# A nanobody against the fourth winged-helix domain of SelB

The target was an elongation factor SelB fourth winged-helix domain-containing protein from a Chloroflexota bacterium.

Target sequence: MRVSDGVAFTTDAYREMAERVSAHIRANGSVTLAEVRDILSTSRKYSQALLEHMDAERITRRVGDARVLRRG

Starting nanobody sequence: DVQLVESGGGLVQAGGSLRVSCAASGRTFRIDAMGWFRQAPGKEREFVAAIEWSDGDTYYADSVKGRFTISRDSAKNTVYLQMNSLKPEDTAVYYCAANVKPDDDDDDDSNEEVYWGQGTQVTVSS

Co-folded model of the target and the binder:
């Protein structure tokens, strides 16, 4: 599967990473870019691409410098 | 540009209540969401609560669920945070954030801009 800015994920990798980020949000209420880098042990560019894709699929919602899980 | 002005901070005893508000003003803009963040001394800024402007759906950090209520007055472009059962660990500068789109032009792009207020101090004494 493809996302923007020259970053691509396999469908399985995306699903696993998105679930780990979502689980963090369910436990804490939100996630920041820095926290995603730590959760996934990856680069800022990769973390941002993931979060932007989750935003585009309406899984997450950016508010300020954090993301929350959308309810709809 | 959009400006956000917080008000209502202050000193309160543990167990008490406080309400903060944040008004958005400026030239033509569409608010998509507003929220509250807080930063205690020596800590990173953390999410507190947010509200979707279109449907009023709310989101809360676990640490404030059941004690804080976010609400909005869309006619006044104002968001409120009612803080009940306050604890010393709620002591922080509370910042308002707004996600806005320029003008009334489109609904579905990712060009939201985020604006921040200057913050209002909330101090909860034990």
């Amino acid at each position: 599967m493809r996302v923007s800015d020259g970053v691509a994920f396999t469908t399985d990798a995306y699903r696993e990473m998105a679930e780990r980020v979502s689980a963090h949000i369910r436990a804490n209420g939100s996630v920041t870019l820095a926290e995603v880098r730590d959760i996934l042990s990856t680069s800022r560019k990769y973390s941002q691409a993931l979060l932007e894709h989750m935003d585009a699929e309406r899984i997450t919602r950016r508010v300020g410098d954090a993301r929350v899980l959308r309810r709809g | 540009d959009v400006q956000l002005v917080e008000s209502g901070g202050g000193l309160v005893q543990a167990g008490g209540s406080l309400r903060v508000s944040c008004a958005a003003s400026g030239r033509t803009f569409r608010i998509d969401a507003m929220g509250w963040f807080r930063q205690a001394p020596g800590k990173e800024r953390e999410f507190v609560a947010a509200i979707e402007w279109s449907d009023g759906d709310t989101y809360y950090a676990d640490s404030v669920k059941g004690r804080f209520t976010i609400s909005r007055d869309s006619a006044k472009n104002t968001v409120y945070l009612q803080m009940n059962s306050l604890k010393p660990e709620d002591t922080a500068v509370y910042y308002c954030a707004a996600n806005v789109k320029p003008d009334d032009d489109d609904d579905d792009d990712s060009n939201e801009e985020v604006y921040w207020g200057q913050g209002t101090q909330v101090t909860v004494s034990s």

Residues are numbered sequentially along each chain, not by an antibody scheme. All structures and binding outcomes here were computed, and none was measured.

The site centered on target strand residues R61, R62, V63, V68 and L69, with the loop residues G64, D65 and R70 beside them. The starting nanobody met this arginine-rich surface with all three CDR loops and part of its framework. Each step was compared with the baseline, the best design up to that point.

## Step 1: N to S at position 99

Binder N99, in CDR3, hydrogen-bonded to the backbone of target R62 and G64. The calculation strongly disfavored serine. No reliable pose emerged, perhaps because the shorter side chain could not bridge both backbone sites.

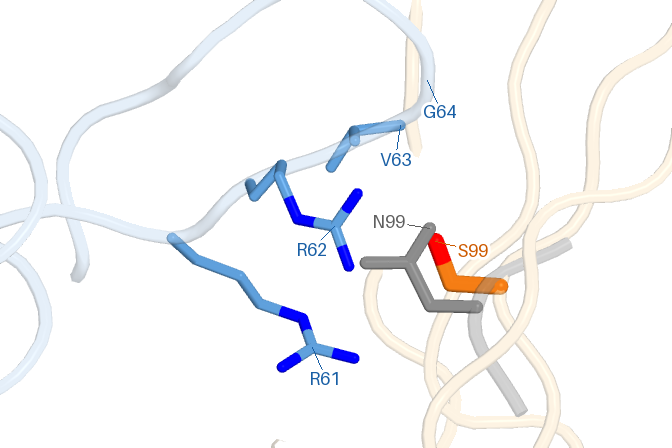
N to S at position 99 beside target R61 to G64, with the old side chain gray, the new one orange and target residues blue. Here and below, any dashes link polar atoms that lie close in one sampled model; the description keeps to bonds found in a majority of the models.

## Step 2: A to V at position 33

In CDR1, A33 only grazed target R61. Valine ranked higher and became part of the baseline. It packed against target R61 and V63, its extra methyl groups probably filling space that alanine had left empty.

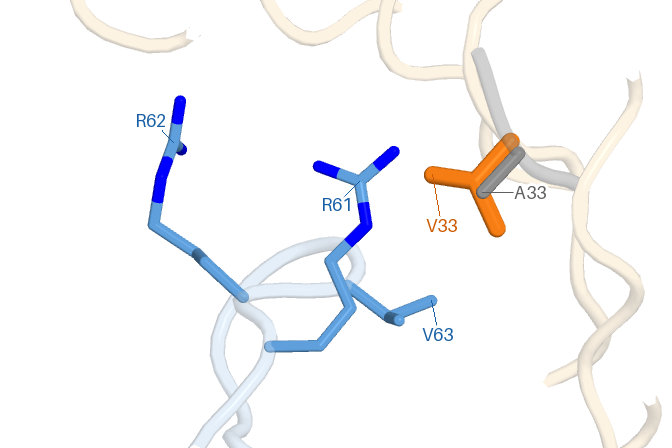
A to V at position 33, with target R61, R62 and V63.

## Step 3: T to S at position 58

Binder T58, in CDR2, had no lasting target contact. The ranking was essentially unchanged, and the baseline stood. Serine brushed target R71 while binder D62 lost its contact with target N28, both apparently peripheral changes.

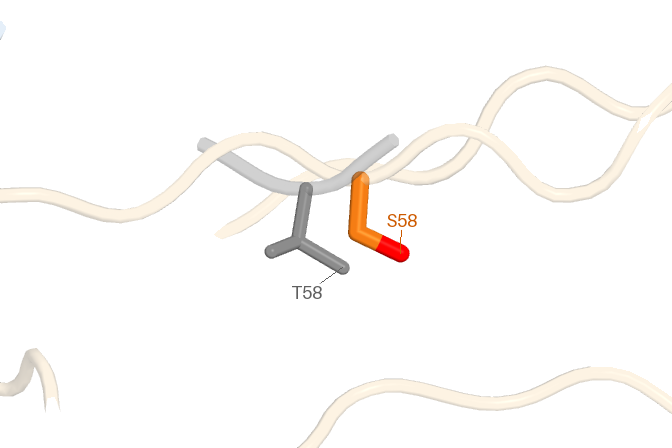
T to S at position 58, with no target residue near enough to draw.

## Step 4: N to V at position 99

This mutation replaced the amide that bonded to the backbone of target R62 and G64. Predicted affinity was far lower. The complex had no dependable pose, consistent with valine's inability to form side-chain hydrogen bonds.

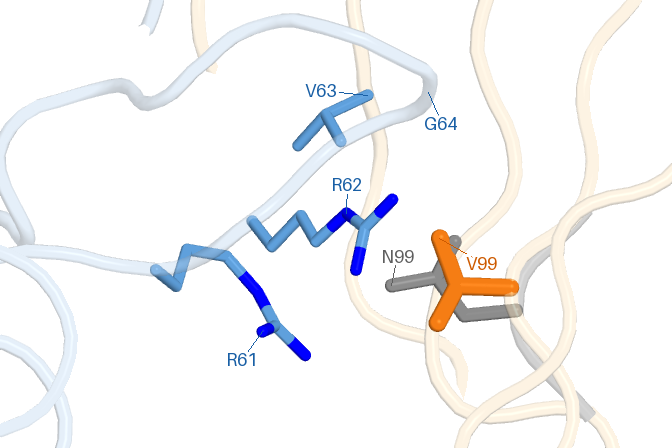
N to V at position 99, with target R61 to G64.

## Step 5: F to D at position 29

F29, in CDR1, made no consistent contact with the target. Aspartate outperformed it in silico and was carried forward. It made no steady contact either, but binder D32 and D109 gained salt bridges to target R61, and binder Y59 packed on target R71. The effect was presumably indirect, through loop shape or added negative charge near a basic surface.

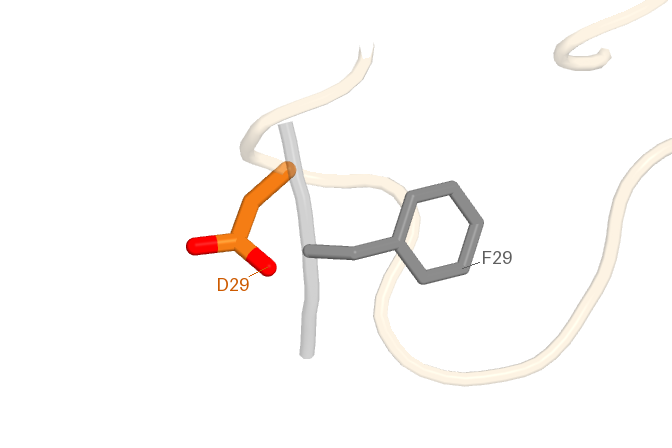
F to D at position 29, with the old binder laid onto the new pose and no target residue near enough to draw.

## Step 6: D to N at position 57, D to I at position 109

Binder D57 lay against target R71, and D109 formed salt bridges with target R61 and R70. The pair ranked level with the baseline and was not kept. N57 retained its contact, while I109 merely packed on R61, suggesting that those salt bridges were dispensable.

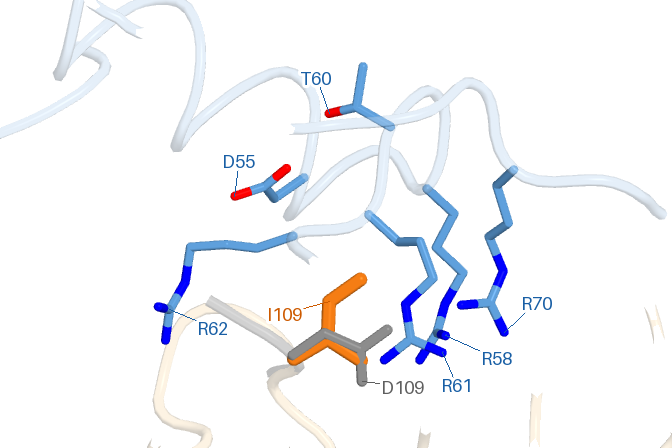
D to I at position 109, with target residues including R58, R61, R62 and R70.

## Step 7: D to S at position 57

Here D57, resting on target R71, was changed alone. Predicted affinity held about steady, and aspartate stayed. Serine hardly reached R71, so that contact probably contributed little.

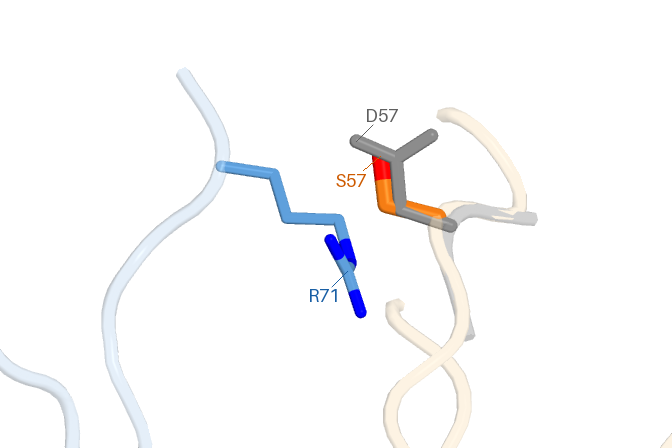
D to S at position 57, with target R71.

## Step 8: V to W at position 114

V114, in CDR3, packed against target G64. Tryptophan underperformed badly in silico. It spread across target R62, V63 and G64, but binder N99 lost both backbone hydrogen bonds and V33 lost target V63. The large ring seems to have gained surface by displacing more valuable contacts.

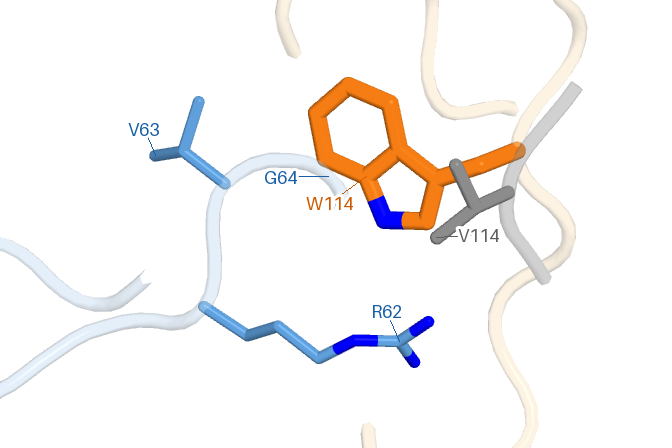
V to W at position 114, with target R62, V63 and G64.

## Step 9: D to A at position 32, Y to M at position 59

Binder D32 formed a salt bridge with target R61, and Y59 packed on target V68 and R71. The calculation favored the pair, and both entered the baseline.

A32 barely met R61, while M59 lay against target R61, V68 and R70. Binder N99 gained packing on target V63, binder F47 shifted from target S30 to G29, and binder E44 came near the like-charged target E35. Flexible methionine may have fitted between the valine and the arginine stems better than a rigid ring, though neither mutation was tested alone.

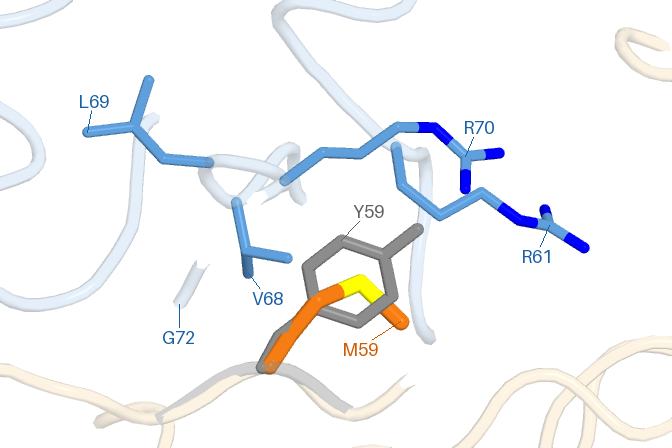
Y to M at position 59, with the old binder laid onto the new pose, beside target R61, V68, L69, R70 and G72.

## Step 10: E to Y at position 52, D to L at position 55

In CDR2, E52 formed salt bridges with target R61 and R70, while binder D55 grazed target R58. The variant ranked much lower. Y52 only packed on R61, L55 had no stable contact, and binder M59 lost R61. Losing the charge pairing was a plausible cause, although two acids were removed together.

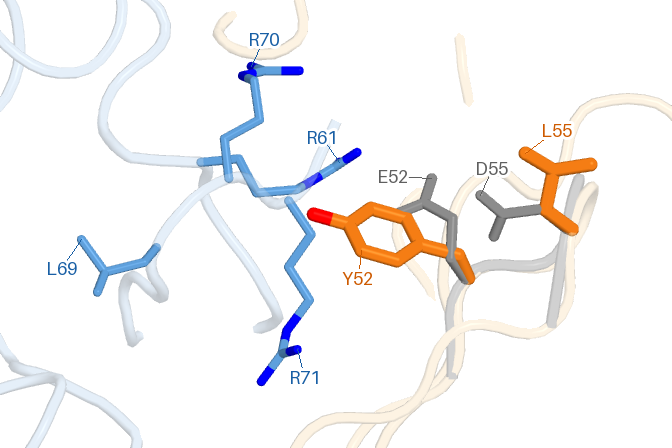
E to Y at position 52 and D to L at position 55, with the old binder laid onto the new pose, beside target R61, L69, R70 and R71.

## Step 11: N to S at position 99, D to P at position 109

N99 held its two backbone bonds and touched target V63, whereas D109 by now only brushed target R62. Predicted affinity was lower. S99 made only glancing contacts. New hydrogen bonds, from the P109 backbone to target R62 and from binder S110 to target R67, apparently did not make up the loss.

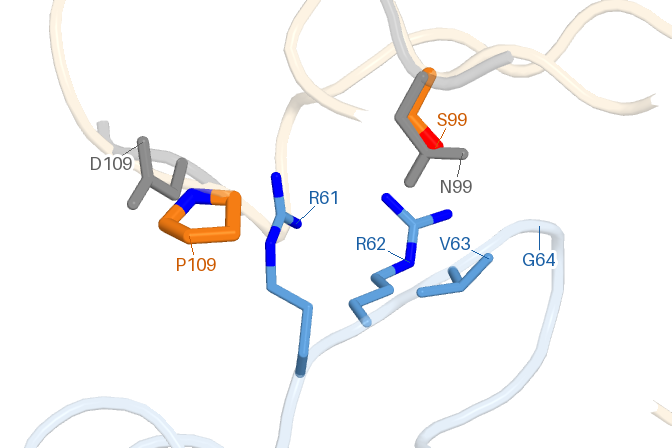
N to S at position 99 and D to P at position 109, with target R61 to G64.

## Step 12: S to G at position 110

S110, in CDR3, lightly touched target R62. The calculation showed no real preference, and serine remained. Glycine kept the same faint contact, implying that the hydroxyl mattered little.

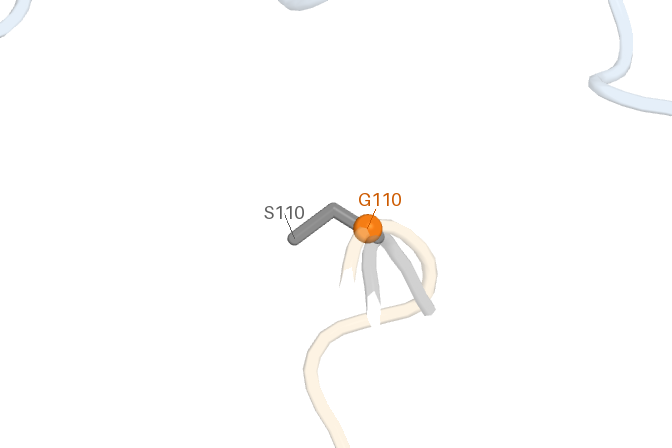
S to G at position 110, with no target residue near enough to draw.

## Step 13: S to Y at position 110, E to D at position 112

S110 skimmed target R62, while E112 paired with target R61 and hydrogen-bonded through the backbone to R62. The variant roughly tied with the baseline and was set aside. Y110 made no lasting contact, and the shorter D112 kept only the backbone bond. This salt bridge, too, appeared expendable.

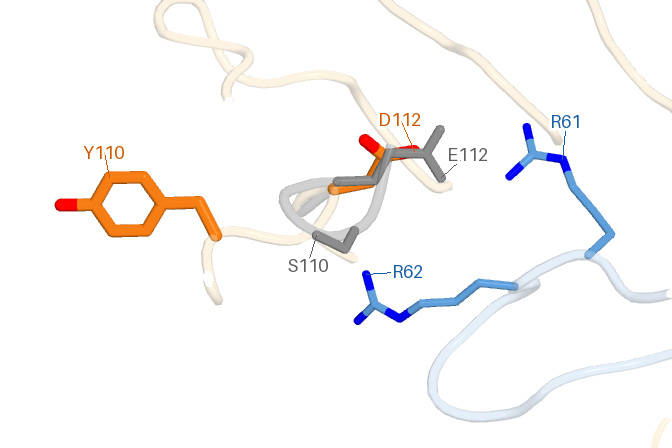
S to Y at position 110 and E to D at position 112, with the old binder laid onto the new pose, beside target R61 and R62.

## Step 14: N to W at position 99

N99 sat against target V63, bonded to the backbone on either side. Tryptophan was heavily disfavored by the calculation. It kept the V63 packing but neither hydrogen bond, and binder V33 and F37 lost their hold on V63. Binder D57 gained salt bridges to target R58 and R70, which seemingly could not offset the disturbed center.

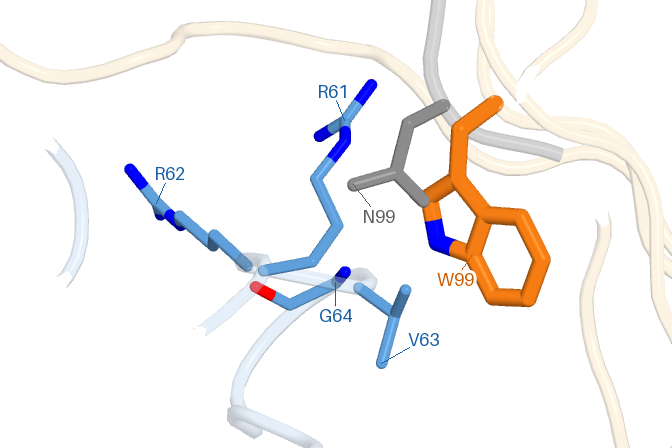
N to W at position 99, with target R61 to G64.

## Step 15: E to W at position 52, S to K at position 110

E52 bridged target R61 and R70, and S110 lay at the edge of target R62. Together the mutations underperformed in silico. W52 packed on target R61, V63 and V68 and bonded to the R62 backbone, but both salt bridges were gone, and K110 had no steady partner. Since position 110 had tolerated other changes, position 52 was the likelier cause.

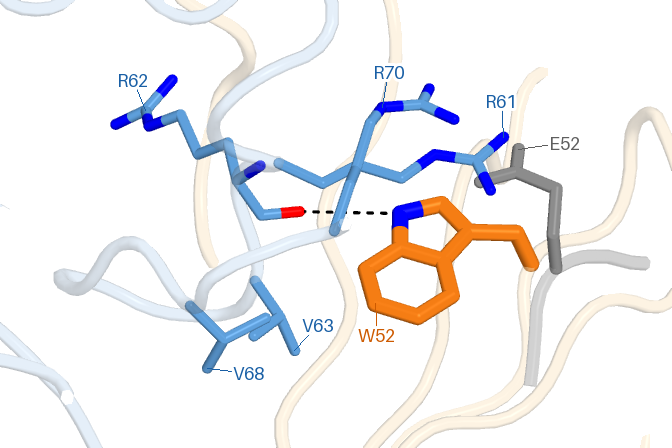
E to W at position 52, with target R61, R62, V63, V68 and R70.

## Step 16: E to T at position 52, E to S at position 112

Both glutamates paired with target R61; E52 also reached R70, and E112 bonded to R62. This design ranked lower. T52 hydrogen-bonded to R61 and S112 to R62, but neutral hydroxyls probably served these arginines less well than carboxylates had.

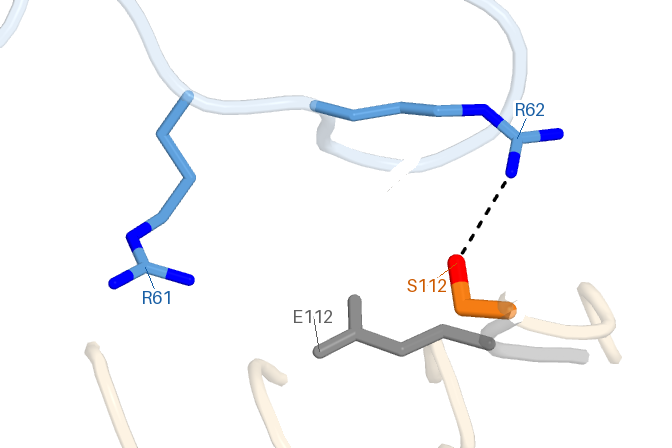
E to S at position 112, with target R61 and R62.

## Step 17: A to L at position 50, E to K at position 52

Binder A50 packed on target V63, near the salt bridges from E52 to target R61 and R70. Predicted affinity fell sharply, and no trustworthy pose was found. Lysine may have repelled the arginines, leucine may have crowded V63, or both.

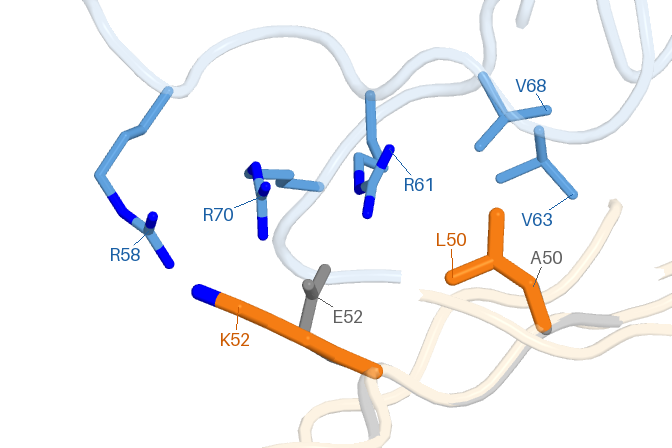
A to L at position 50 and E to K at position 52, with the variant laid onto the earlier pose, beside target R58, R61, V63, V68 and R70.

## Step 18: N to A at position 99

This mutation removed the amide that gripped the target backbone around V63. Alanine ranked far lower. It made no stable contact, and binder V33 and A50 both lost V63, suggesting that asparagine also held the neighboring packing in place.

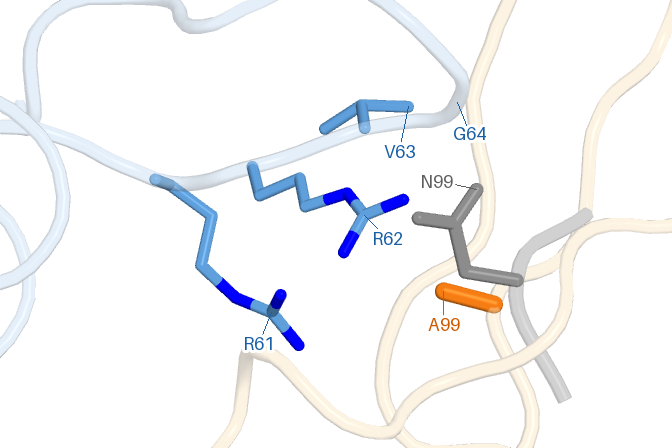
N to A at position 99, with target R61 to G64.

## Step 19: M to L at position 59

M59 lay against target R61, V68 and R70. The calculation disfavored leucine by a wide margin. It kept both arginine contacts but lost V68, possibly because its branched side chain lacked methionine's reach.

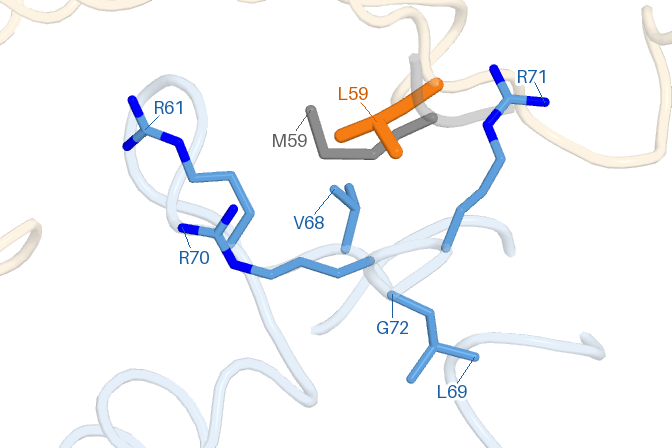
M to L at position 59, with target R61 and V68 to G72.

## The resulting design

The best design was the baseline set in step 9. It carried F to D at position 29, D to A at position 32, A to V at position 33 and Y to M at position 59. It ranked far above the starting nanobody, and its interface was predicted with confidence.

Final sequence: DVQLVESGGGLVQAGGSLRVSCAASGRTDRIAVMGWFRQAPGKEREFVAAIEWSDGDTMYADSVKGRFTISRDSAKNTVYLQMNSLKPEDTAVYYCAANVKPDDDDDDDSNEEVYWGQGTQVTVSS

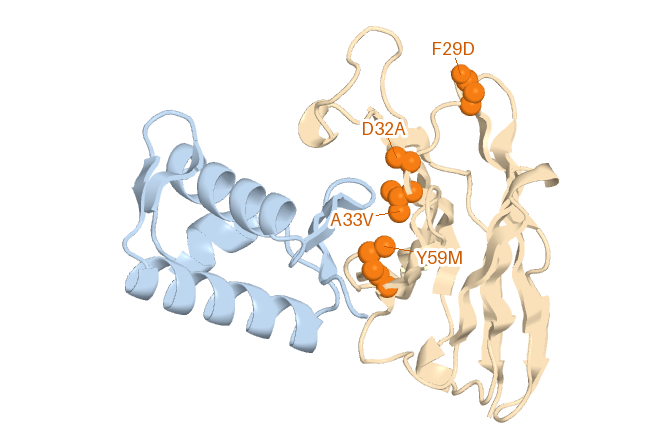
The whole final complex, with the target pale blue, the binder pale orange and side chains that differ from the start as orange spheres.

## What the target wants from a binder

The predictions favored asparagine at binder position 99, bonding to the backbone of target R62 and G64. Every design that replaced it ranked lower, whether the substitute was small, branched or aromatic. They also favored glutamate at position 52, between target R61 and R70, although it was only ever changed alongside another residue.

Around these polar anchors, the calculation preferred closely fitted nonpolar side chains: valine at 33 against target R61 and V63, methionine rather than leucine at 59 against V68, and valine rather than tryptophan at 114 against G64. Binder F37, F47, A50 and W116 completed the packing. Aspartate was favored over phenylalanine at 29 without a direct contact, while positions 57, 58, 109, 110 and 112 tolerated some change.

The changes to avoid, by these predictions, were losing the amide at 99, removing or reversing the charge at 52, and adding bulk that disrupted the contacts with target R62 to G64.